Side-chain substitutions in a minibinder against a Rubripirellula replication-relaxation protein

The surface that the binder covers consists of an exposed β-strand, the helix beside it and the loop that joins them. It belongs to a replication-relaxation protein from Rubripirellula, and the sequence used here may be a single domain of that protein.

Target sequence: MARRKPTQHNRAVRGKTMDRDLEILDHVRVYGLTTRDVLHRLFFDDSQLNAVTKVTTRLIRNGLLERHKIDHESVYYSYGPAACDYFGYSRNRTGGFGSQALPTRLAILEYCSAEPQIREKLTRGKIDKTQPKLLAKKVDAKNYFLEVDPELGTKRLGLIVVCLGGPVDHAARKCKAEIDKRLEVPAFQQLIENRLFFIVMLTPSQAKADTLAASIKRRQFPVSVRVEPSRWLETFAI

Starting binder, 75 residues: MSVRARIAILKLEVRRLRRARRNGVRGRLKVRLRNRVLYAVITLTDPNVEVVLKREFSFSPDDVDDDDFDLEFDF

Computed backbone of the complex, before any changes:
Amino acid sequence: MARRKPTQHNRAVRGKTMDRDLEILDHVRVYGLTTRDVLHRLFFDDSQLNAVTKVTTRLIRNGLLERHKIDHESVYYSYGPAACDYFGYSRNRTGGFGSQALPTRLAILEYCSAEPQIREKLTRGKIDKTQPKLLAKKVDAKNYFLEVDPELGTKRLGLIVVCLGGPVDHAARKCKAEIDKRLEVPAFQQLIENRLFFIVMLTPSQAKADTLAASIKRRQFPVSVRVEPSRWLETFAI
Amino acid sequence: MSVRARIAILKLEVRRLRRARRNGVRGRLKVRLRNRVLYAVITLTDPNVEVVLKREFSFSPDDVDDDDFDLEFDF
Repeated sequence: MARRKPTQHNRAVRGKTMDRDLEILDHVRVYGLTTRDVLHRLFFDDSQLNAVTKVTTRLIRNGLLERHKIDHESVYYSYGPAACDYFGYSRNRTGGFGSQALPTRLAILEYCSAEPQIREKLTRGKIDKTQPKLLAKKVDAKNYFLEVDPELGTKRLGLIVVCLGGPVDHAARKCKAEIDKRLEVPAFQQLIENRLFFIVMLTPSQAKADTLAASIKRRQFPVSVRVEPSRWLETFAI
Repeated sequence: MSVRARIAILKLEVRRLRRARRNGVRGRLKVRLRNRVLYAVITLTDPNVEVVLKREFSFSPDDVDDDDFDLEFDF
């Protein structure tokens, strides 16, 4: 709901367009950005792509979104000033992402939104409300998601670790560091013991994914690790 | 090439990839046909490590008589 103040006008929401606009804005709140293809997949899957353009153009006109370039042919959207005002956020959420942050944010967006039926990106606020014992000072809360096993219904907590470049041994050591930090936190010890915590390593190429997976296997971590290439990391890793 | 033939080749690829890795690797092939494009995701699992491979194949209208589908195979 807007600024989380429940309004007393409890008639039906003003129609599907208004409900979808709020869902899009909440989606951008969770990820910090979105793309045309992700919006189409999540909110317009039975519509033509130009329906996305029509809605994003309206939201930009109203100052709720901003459009930024990824490259000369692709764009992404983030919050505009009116969305910050409406939701009570700092205006420093406006503007684009820097070149180091953008590939990471796009990779996380695509990963979680590729399987929206089983993956849910978690914000720090959501974790604070539902599992506050996972909020420890030595571990950040930026890149968590829940994944549901579609056969068993079991929910696992995933941590996404993005590998932009460098040797695969550096990525494997980063994976180890993230595990070791969490082994010191009782709530994470419980998740690890019950096989309910895992790591996703996103890499810029299939070749790096294969090499990293072999390195991780040799290290025999107490946590399951998924290694997957991401097109957004490939695009920027030249 | 037909969609059925492509899936058969993908199944052979999963078996080859399992053999090229150490013993005990489990394989999974997920395929999705949408608008004459077959999207394939291969997952190779070796107890605590899982690697994901992605493939895409476009088909001409003459090669596709299938409705869109989602299928999954274990190896």

All structures here are predictions, and every outcome comes from scoring a modelled interface, with nothing measured.

In the starting design, the binder's third strand pairs with the target strand through backbone hydrogen bonds. Successive side chains on a strand point in opposite directions, so binder Val49, Val51 and Leu53 face the target helix, while binder Glu50, Val52 and Lys54 lie against target Arg226 and Glu228. Each variant is made from, and compared with, the best design so far, called the baseline.

The substitution p.Val52Ile gives a much lower predicted affinity than the starting design. Binder Val52 rests against target Arg226 and Glu228, and its backbone forms hydrogen bonds with target Gln206 and Val227. Isoleucine keeps the β-branching that suits a strand and adds only a methylene group, yet the binder can no longer be placed reliably. The site may have very little spare room.

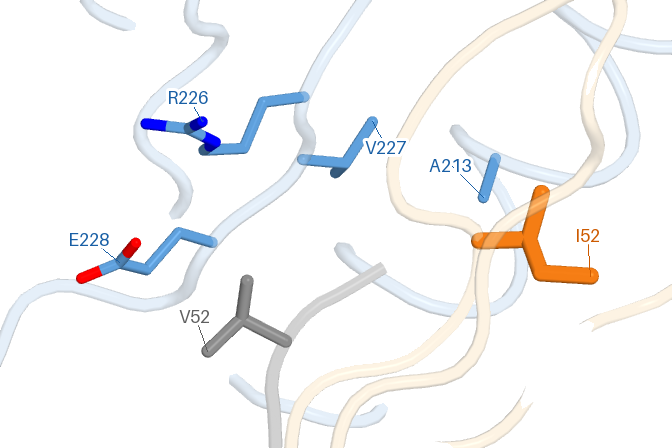
Binder p.Val52Ile is overlaid on the baseline pose, with the old side chain gray, the new one orange and target Ala213, Arg226, Val227 and Glu228 blue. In every panel, a dashed line is a polar contact in that particular model; the text follows the consensus of the predictions, so the two can differ.

With p.Val51Ala, the variant is far inferior by the score. Binder Val51 sits against Ala213 of the target helix, whereas the alanine variant has no well-defined binding mode. Alanine offers less nonpolar surface and has a lower preference for strands, and either property could account for the loss.

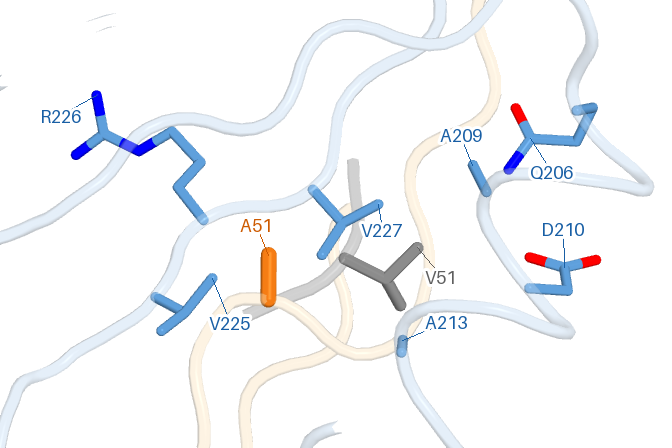
Binder p.Val51Ala is overlaid on the baseline pose near target Ala209, Asp210, Ala213 and Val227.

Predicted affinity falls sharply with p.Val49Met. Binder Val49 nestles among target Ala213, Ile216 and Lys217, whose hydrocarbon portions suit a compact nonpolar partner. Methionine is also nonpolar, but it is longer and more flexible, and it yields no convincing complex. Shape appears to matter here as well as hydrophobicity.

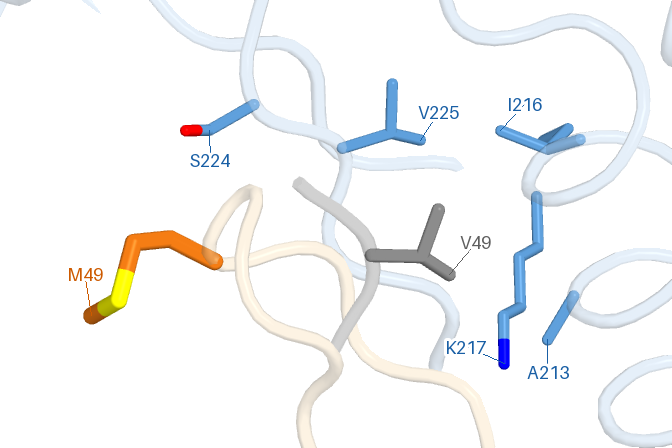
Binder p.Val49Met is superimposed on the baseline pose beside target Ala213, Ile216 and Lys217.

The substitution p.Leu53Tyr gives a higher predicted affinity. Binder Leu53 touches target Gln206, and tyrosine keeps that contact while adding a hydrogen bond to target Asp210. The binder also shifts, so that its Arg22 no longer lies near the like charge of target Lys217 and its Val51 leaves target Ala213. The new bond and the relief of repulsion may both contribute. This variant becomes the baseline.

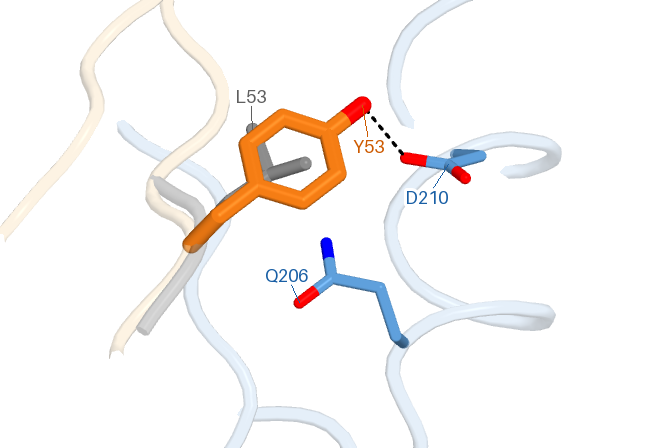
Binder p.Leu53Tyr is shown with target Gln206 and Asp210.

On the Tyr53 baseline, p.Val52Gln is far inferior by the score. Glutamine could in principle form hydrogen bonds with target Arg226 or Glu228, against which valine packs, but no dependable arrangement of the chains emerges. A long polar side chain probably supports the strand pairing less well than valine does.

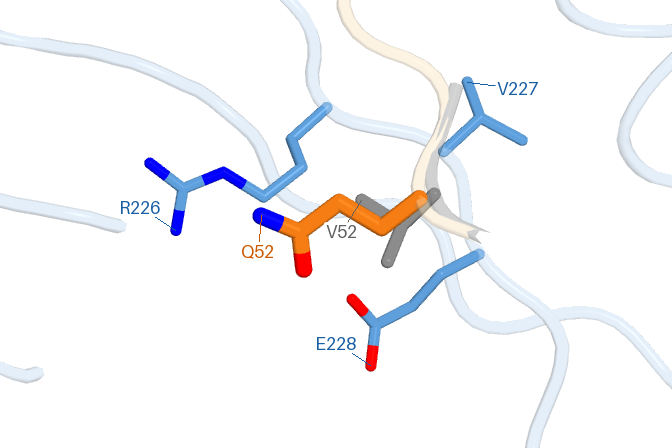
Binder p.Val52Gln is shown with target Arg226, Val227 and Glu228.

Introducing p.Glu50Trp lowers predicted affinity greatly. Binder Glu50 pairs through its backbone with target Val225 and Val227, while its side chain lies along target Arg226 and forms a salt bridge with it. With tryptophan, the binder's position becomes uncertain. The cause may be the lost negative charge, the bulk of the indole ring, or both.

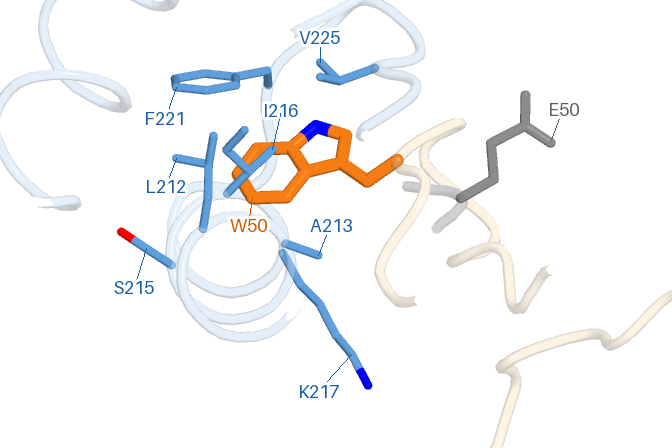
Binder p.Glu50Trp is overlaid on the baseline pose near target Ile216, Lys217, Phe221 and Val225.

The p.Val52Leu variant scores far below the baseline. The packing of binder Val52 against target Arg226 and Glu228 gives way to a complex that cannot be modelled with confidence. Isoleucine, glutamine and leucine differ in polarity and branching, but all are larger than valine, so size is the simplest inference that covers them.

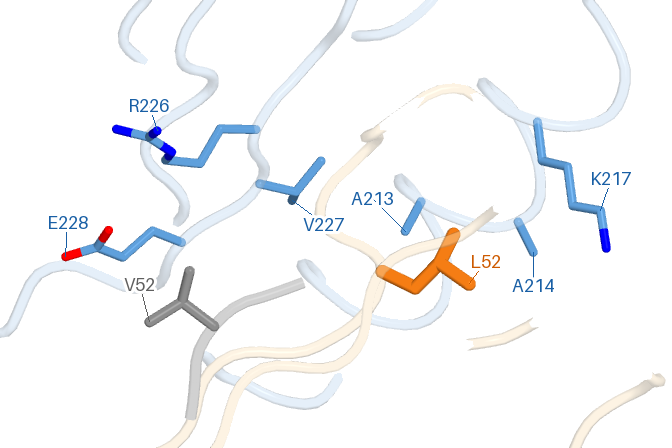
Binder p.Val52Leu is superimposed on the baseline pose beside target Arg226, Val227 and Glu228.

For p.Val49Glu, predicted affinity is much lower. Although target Lys217 offers a possible charge partner, the prediction does not settle on a bound position. Glutamate would put a carboxylate where valine meets target Ala213 and Ile216, and stripping water from that charge is likely to be costly.

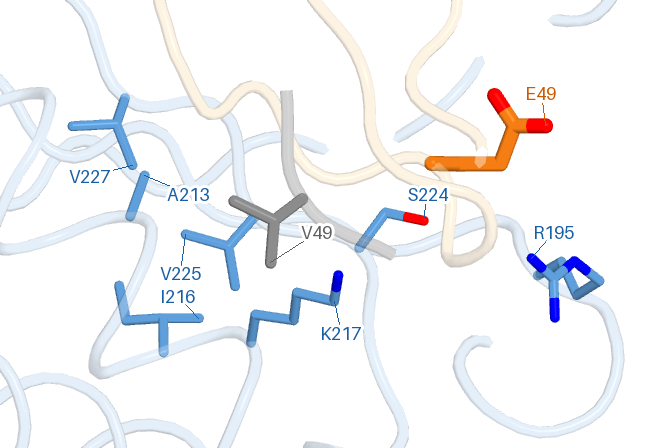
Binder p.Val49Glu is overlaid on the baseline pose near target Ala213, Ile216 and Lys217.

Together, p.Asp46Glu and p.Val49Tyr make a variant that is far inferior by the score. In the baseline, binder Asp46 forms a salt bridge with target Lys217, which binder Val49 also touches. Glutamate keeps the charge at a longer reach, and tyrosine brings a large ring to the helix face. No reliable complex results, and this pair alone cannot show which substitution is responsible.

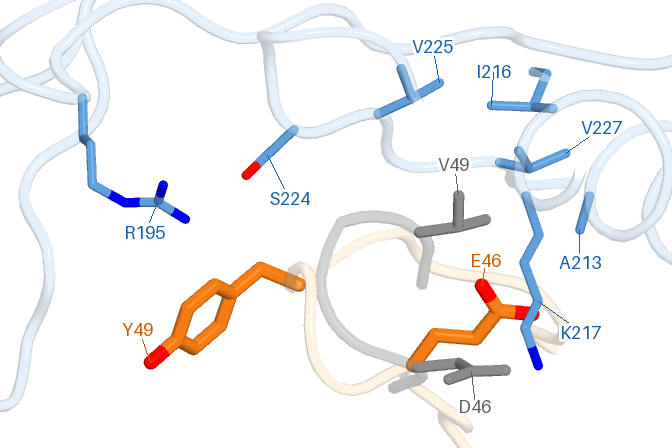
Binder p.Asp46Glu and p.Val49Tyr are overlaid on the baseline pose with target Arg195, Ala213, Ile216 and Lys217.

On its own, p.Val49Tyr also gives a much lower predicted affinity. The binder again lacks a defined position, so tyrosine is sufficient to explain the preceding result, while the effect of binder Glu46 stays unknown. Like methionine and glutamate, tyrosine seems too large for the space that valine fills beside target Ala213 and Ile216.

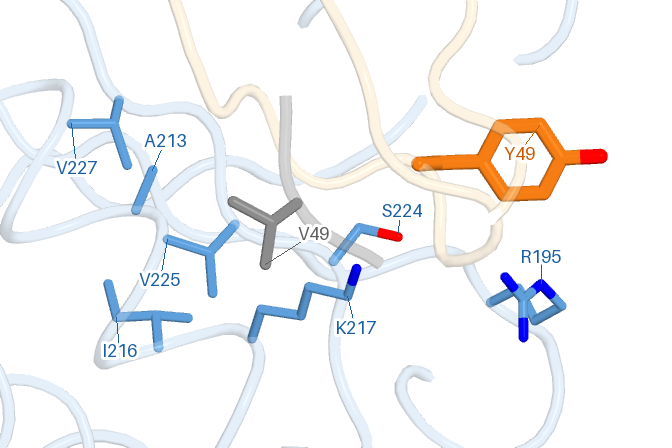
Binder p.Val49Tyr alone is overlaid on the baseline pose with target Ala213, Ile216 and Lys217.

The substitution p.Arg28Ser is far inferior by the score. Arg28, in the binder's first strand, has no consistent partner on the target, yet the serine variant cannot be placed with confidence. The contacts do not explain this result, although an effect on the binder's fold or overall charge is possible.

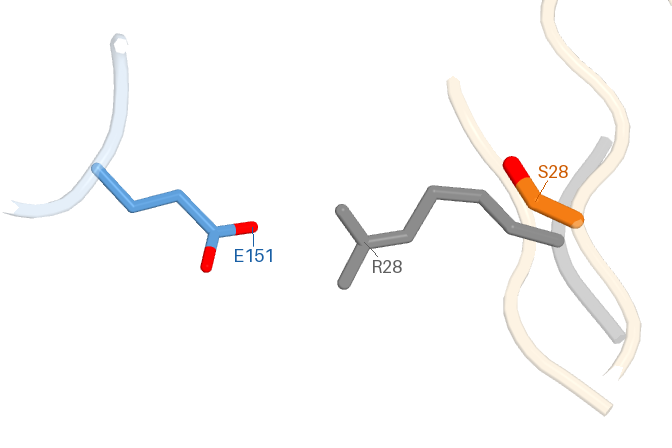
Binder p.Arg28Ser is superimposed on the baseline pose with target Glu151.

Combining p.Arg22Gly with p.Tyr53Ile raises predicted affinity. Binder position 22 lies in a loop and makes no lasting target contact before or after. Ile53 keeps the packing against target Gln206 but gives up the hydrogen bond to Asp210, so that bond is dispensable in this setting. Elsewhere, binder Val51 returns to target Ala213, and binder Lys30 gains a salt bridge with target Glu115. A β-branched residue may seat the strand better, but neither substitution can be credited separately. Both pass into the baseline.

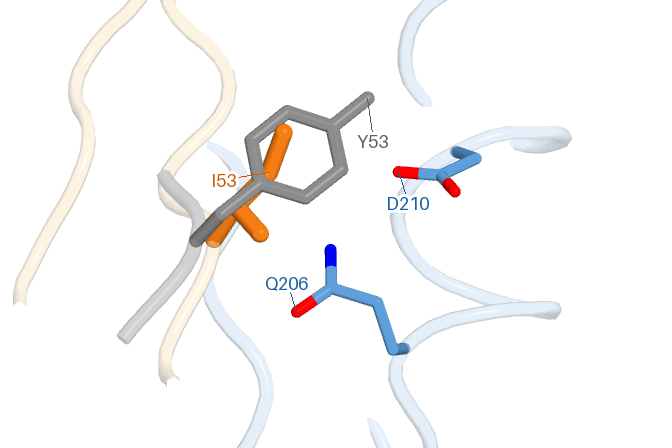
Binder p.Tyr53Ile is shown with target Gln206 and Asp210.

The variant carrying p.Asn48Val and p.Lys54Asn is inferior to this baseline by the score. Binder Val48 retains the backbone pairing with target Val225 but loses the hydrogen bonds that asparagine makes to target Arg195 and the Phe221 backbone. Binder Lys54 has a salt bridge with target Glu228 and hydrogen bonds to Gln206 and the Pro229 backbone, whereas Asn54 only grazes Gln206 and Pro229. Polar contacts thus disappear at both ends of the strand, and either loss could matter. Neither substitution is kept.

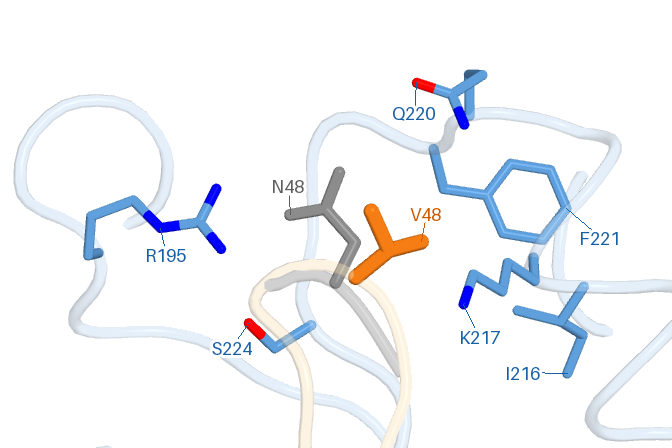
Binder p.Asn48Val is shown near target Arg195, Phe221 and Ser224.

With p.Lys30Arg, predicted affinity is essentially unchanged. Either binder side chain forms a salt bridge with target Glu115, which suggests that this contact accepts either shape of positive group. The baseline retains lysine.

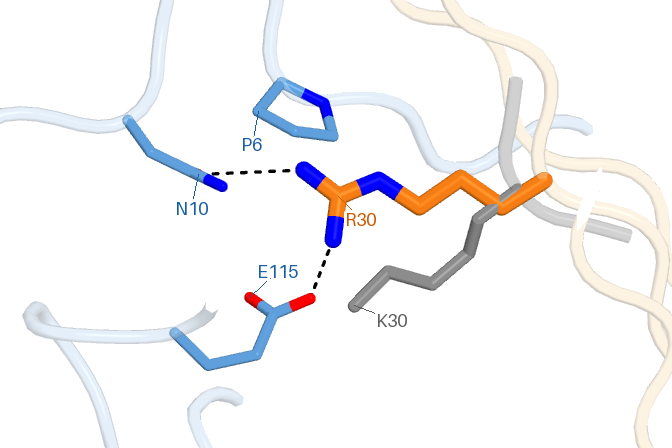
Binder p.Lys30Arg is shown with target Pro6, Asn10 and Glu115.

The pair p.Arg32Phe and p.Asp46Tyr scores about level with the baseline. Binder position 32 has no regular target contact in either form. Tyr46 still leans on target Lys217 but cannot make the salt bridge of aspartate, and binder Val49 gains contact with target Val225. The added packing may offset the lost charge pair, or that pair may contribute little. The baseline stays as it is.

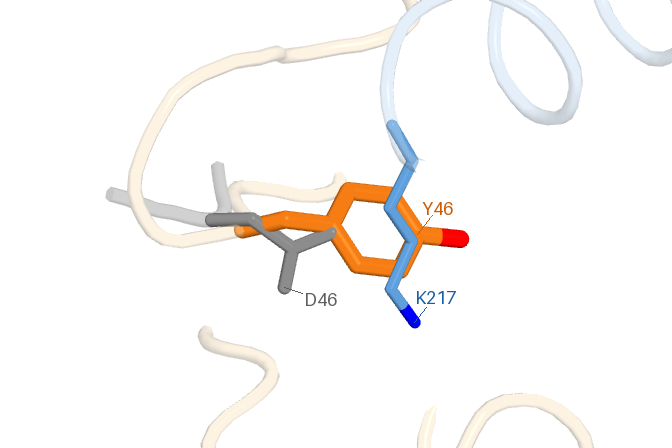
Binder p.Asp46Tyr is shown beside target Lys217.

Introducing p.Phe69Tyr makes no appreciable difference to predicted affinity. This position lies in the binder's fourth strand, where neither ring engages the target consistently, so the added hydroxyl apparently finds no partner there. Phenylalanine is retained.

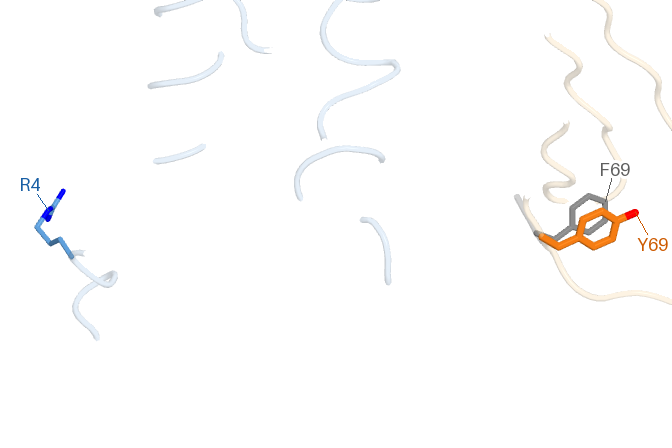
Binder p.Phe69Tyr is shown with target Arg4.

In the same strand, p.Leu71Ala is comparable to the baseline by the score. Neither leucine nor alanine keeps a contact with the target, which may be why shortening the side chain has so little effect. The substitution is not carried forward.

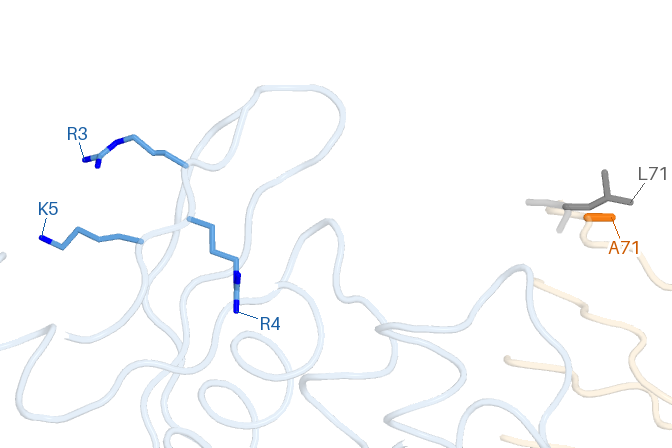
Binder p.Leu71Ala is shown with target Arg3, Arg4 and Lys5.

The substitution p.Pro47Gly gives a much higher predicted affinity. In the loop leading into the binder's third strand, Pro47 only brushes target Arg195 and Ser224, and Gly47 has similarly slight contact with Lys217. The informative change is next door, where binder Asn48 gains a hydrogen bond to the backbone of target Val223 and packs against Ser224. Proline restricts backbone angles, whereas glycine allows a wide range, so the loop can probably settle closer to the target. This variant becomes the baseline.

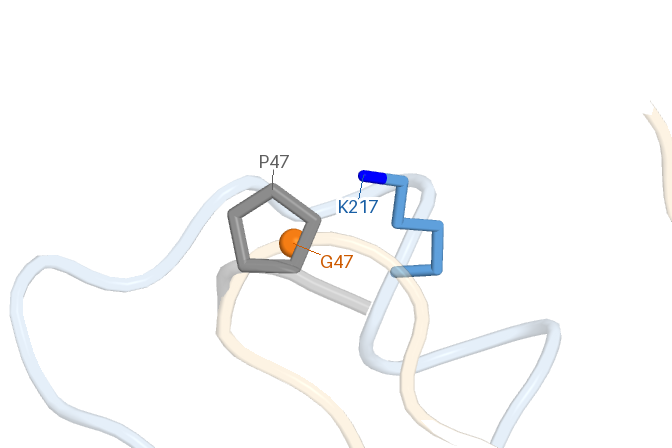
Binder p.Pro47Gly is shown beside target Lys217.

The best design overall carries p.Arg22Gly, p.Pro47Gly and p.Leu53Ile relative to the start. It is far superior to the starting design by the score, and its interface is predicted with confidence. In this model, binder Arg21 also forms a salt bridge with target Asp210, and binder Asp74 lies near the like charge of target Glu151, although no variant tests either position.

Final binder: MSVRARIAILKLEVRRLRRARGNGVRGRLKVRLRNRVLYAVITLTDGNVEVVIKREFSFSPDDVDDDDFDLEFDF

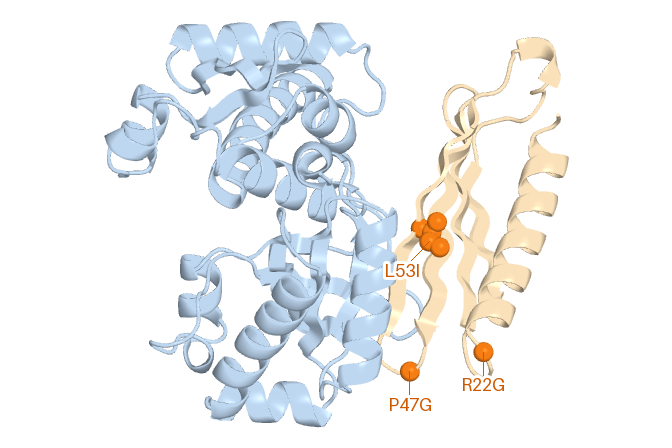
The whole final complex is shown with the target pale blue, the binder pale orange and the side chains that differ from the start as orange spheres.

For this target, the predictions favor a binder strand that pairs with the backbone of target Val225 and Val227 and carries compact side chains at its center. Valine is preferred to every alternative tried at binder positions 49 and 51, facing the helix around target Ala213, and at position 52, beside target Arg226 and Glu228. Isoleucine at binder position 53, introduced together with Gly22, suits the contact with target Gln206. Around this center, the favored design matches charges, with binder Glu50 against target Arg226, binder Lys54 against target Glu228, and lysine or arginine at binder position 30 against target Glu115. In the binder loop, the predictions favor glycine at 47 and asparagine at 48, which forms hydrogen bonds with the target backbone.

The predictions argue against enlarging binder positions 49 or 52, trimming 51 to alanine, placing tryptophan at 50 or proline at 47, and replacing Asn48 and Lys54 together. They also favor keeping binder Arg28, despite its lack of a steady target partner, while positions 32, 46, 69 and 71 tolerate the substitutions tried.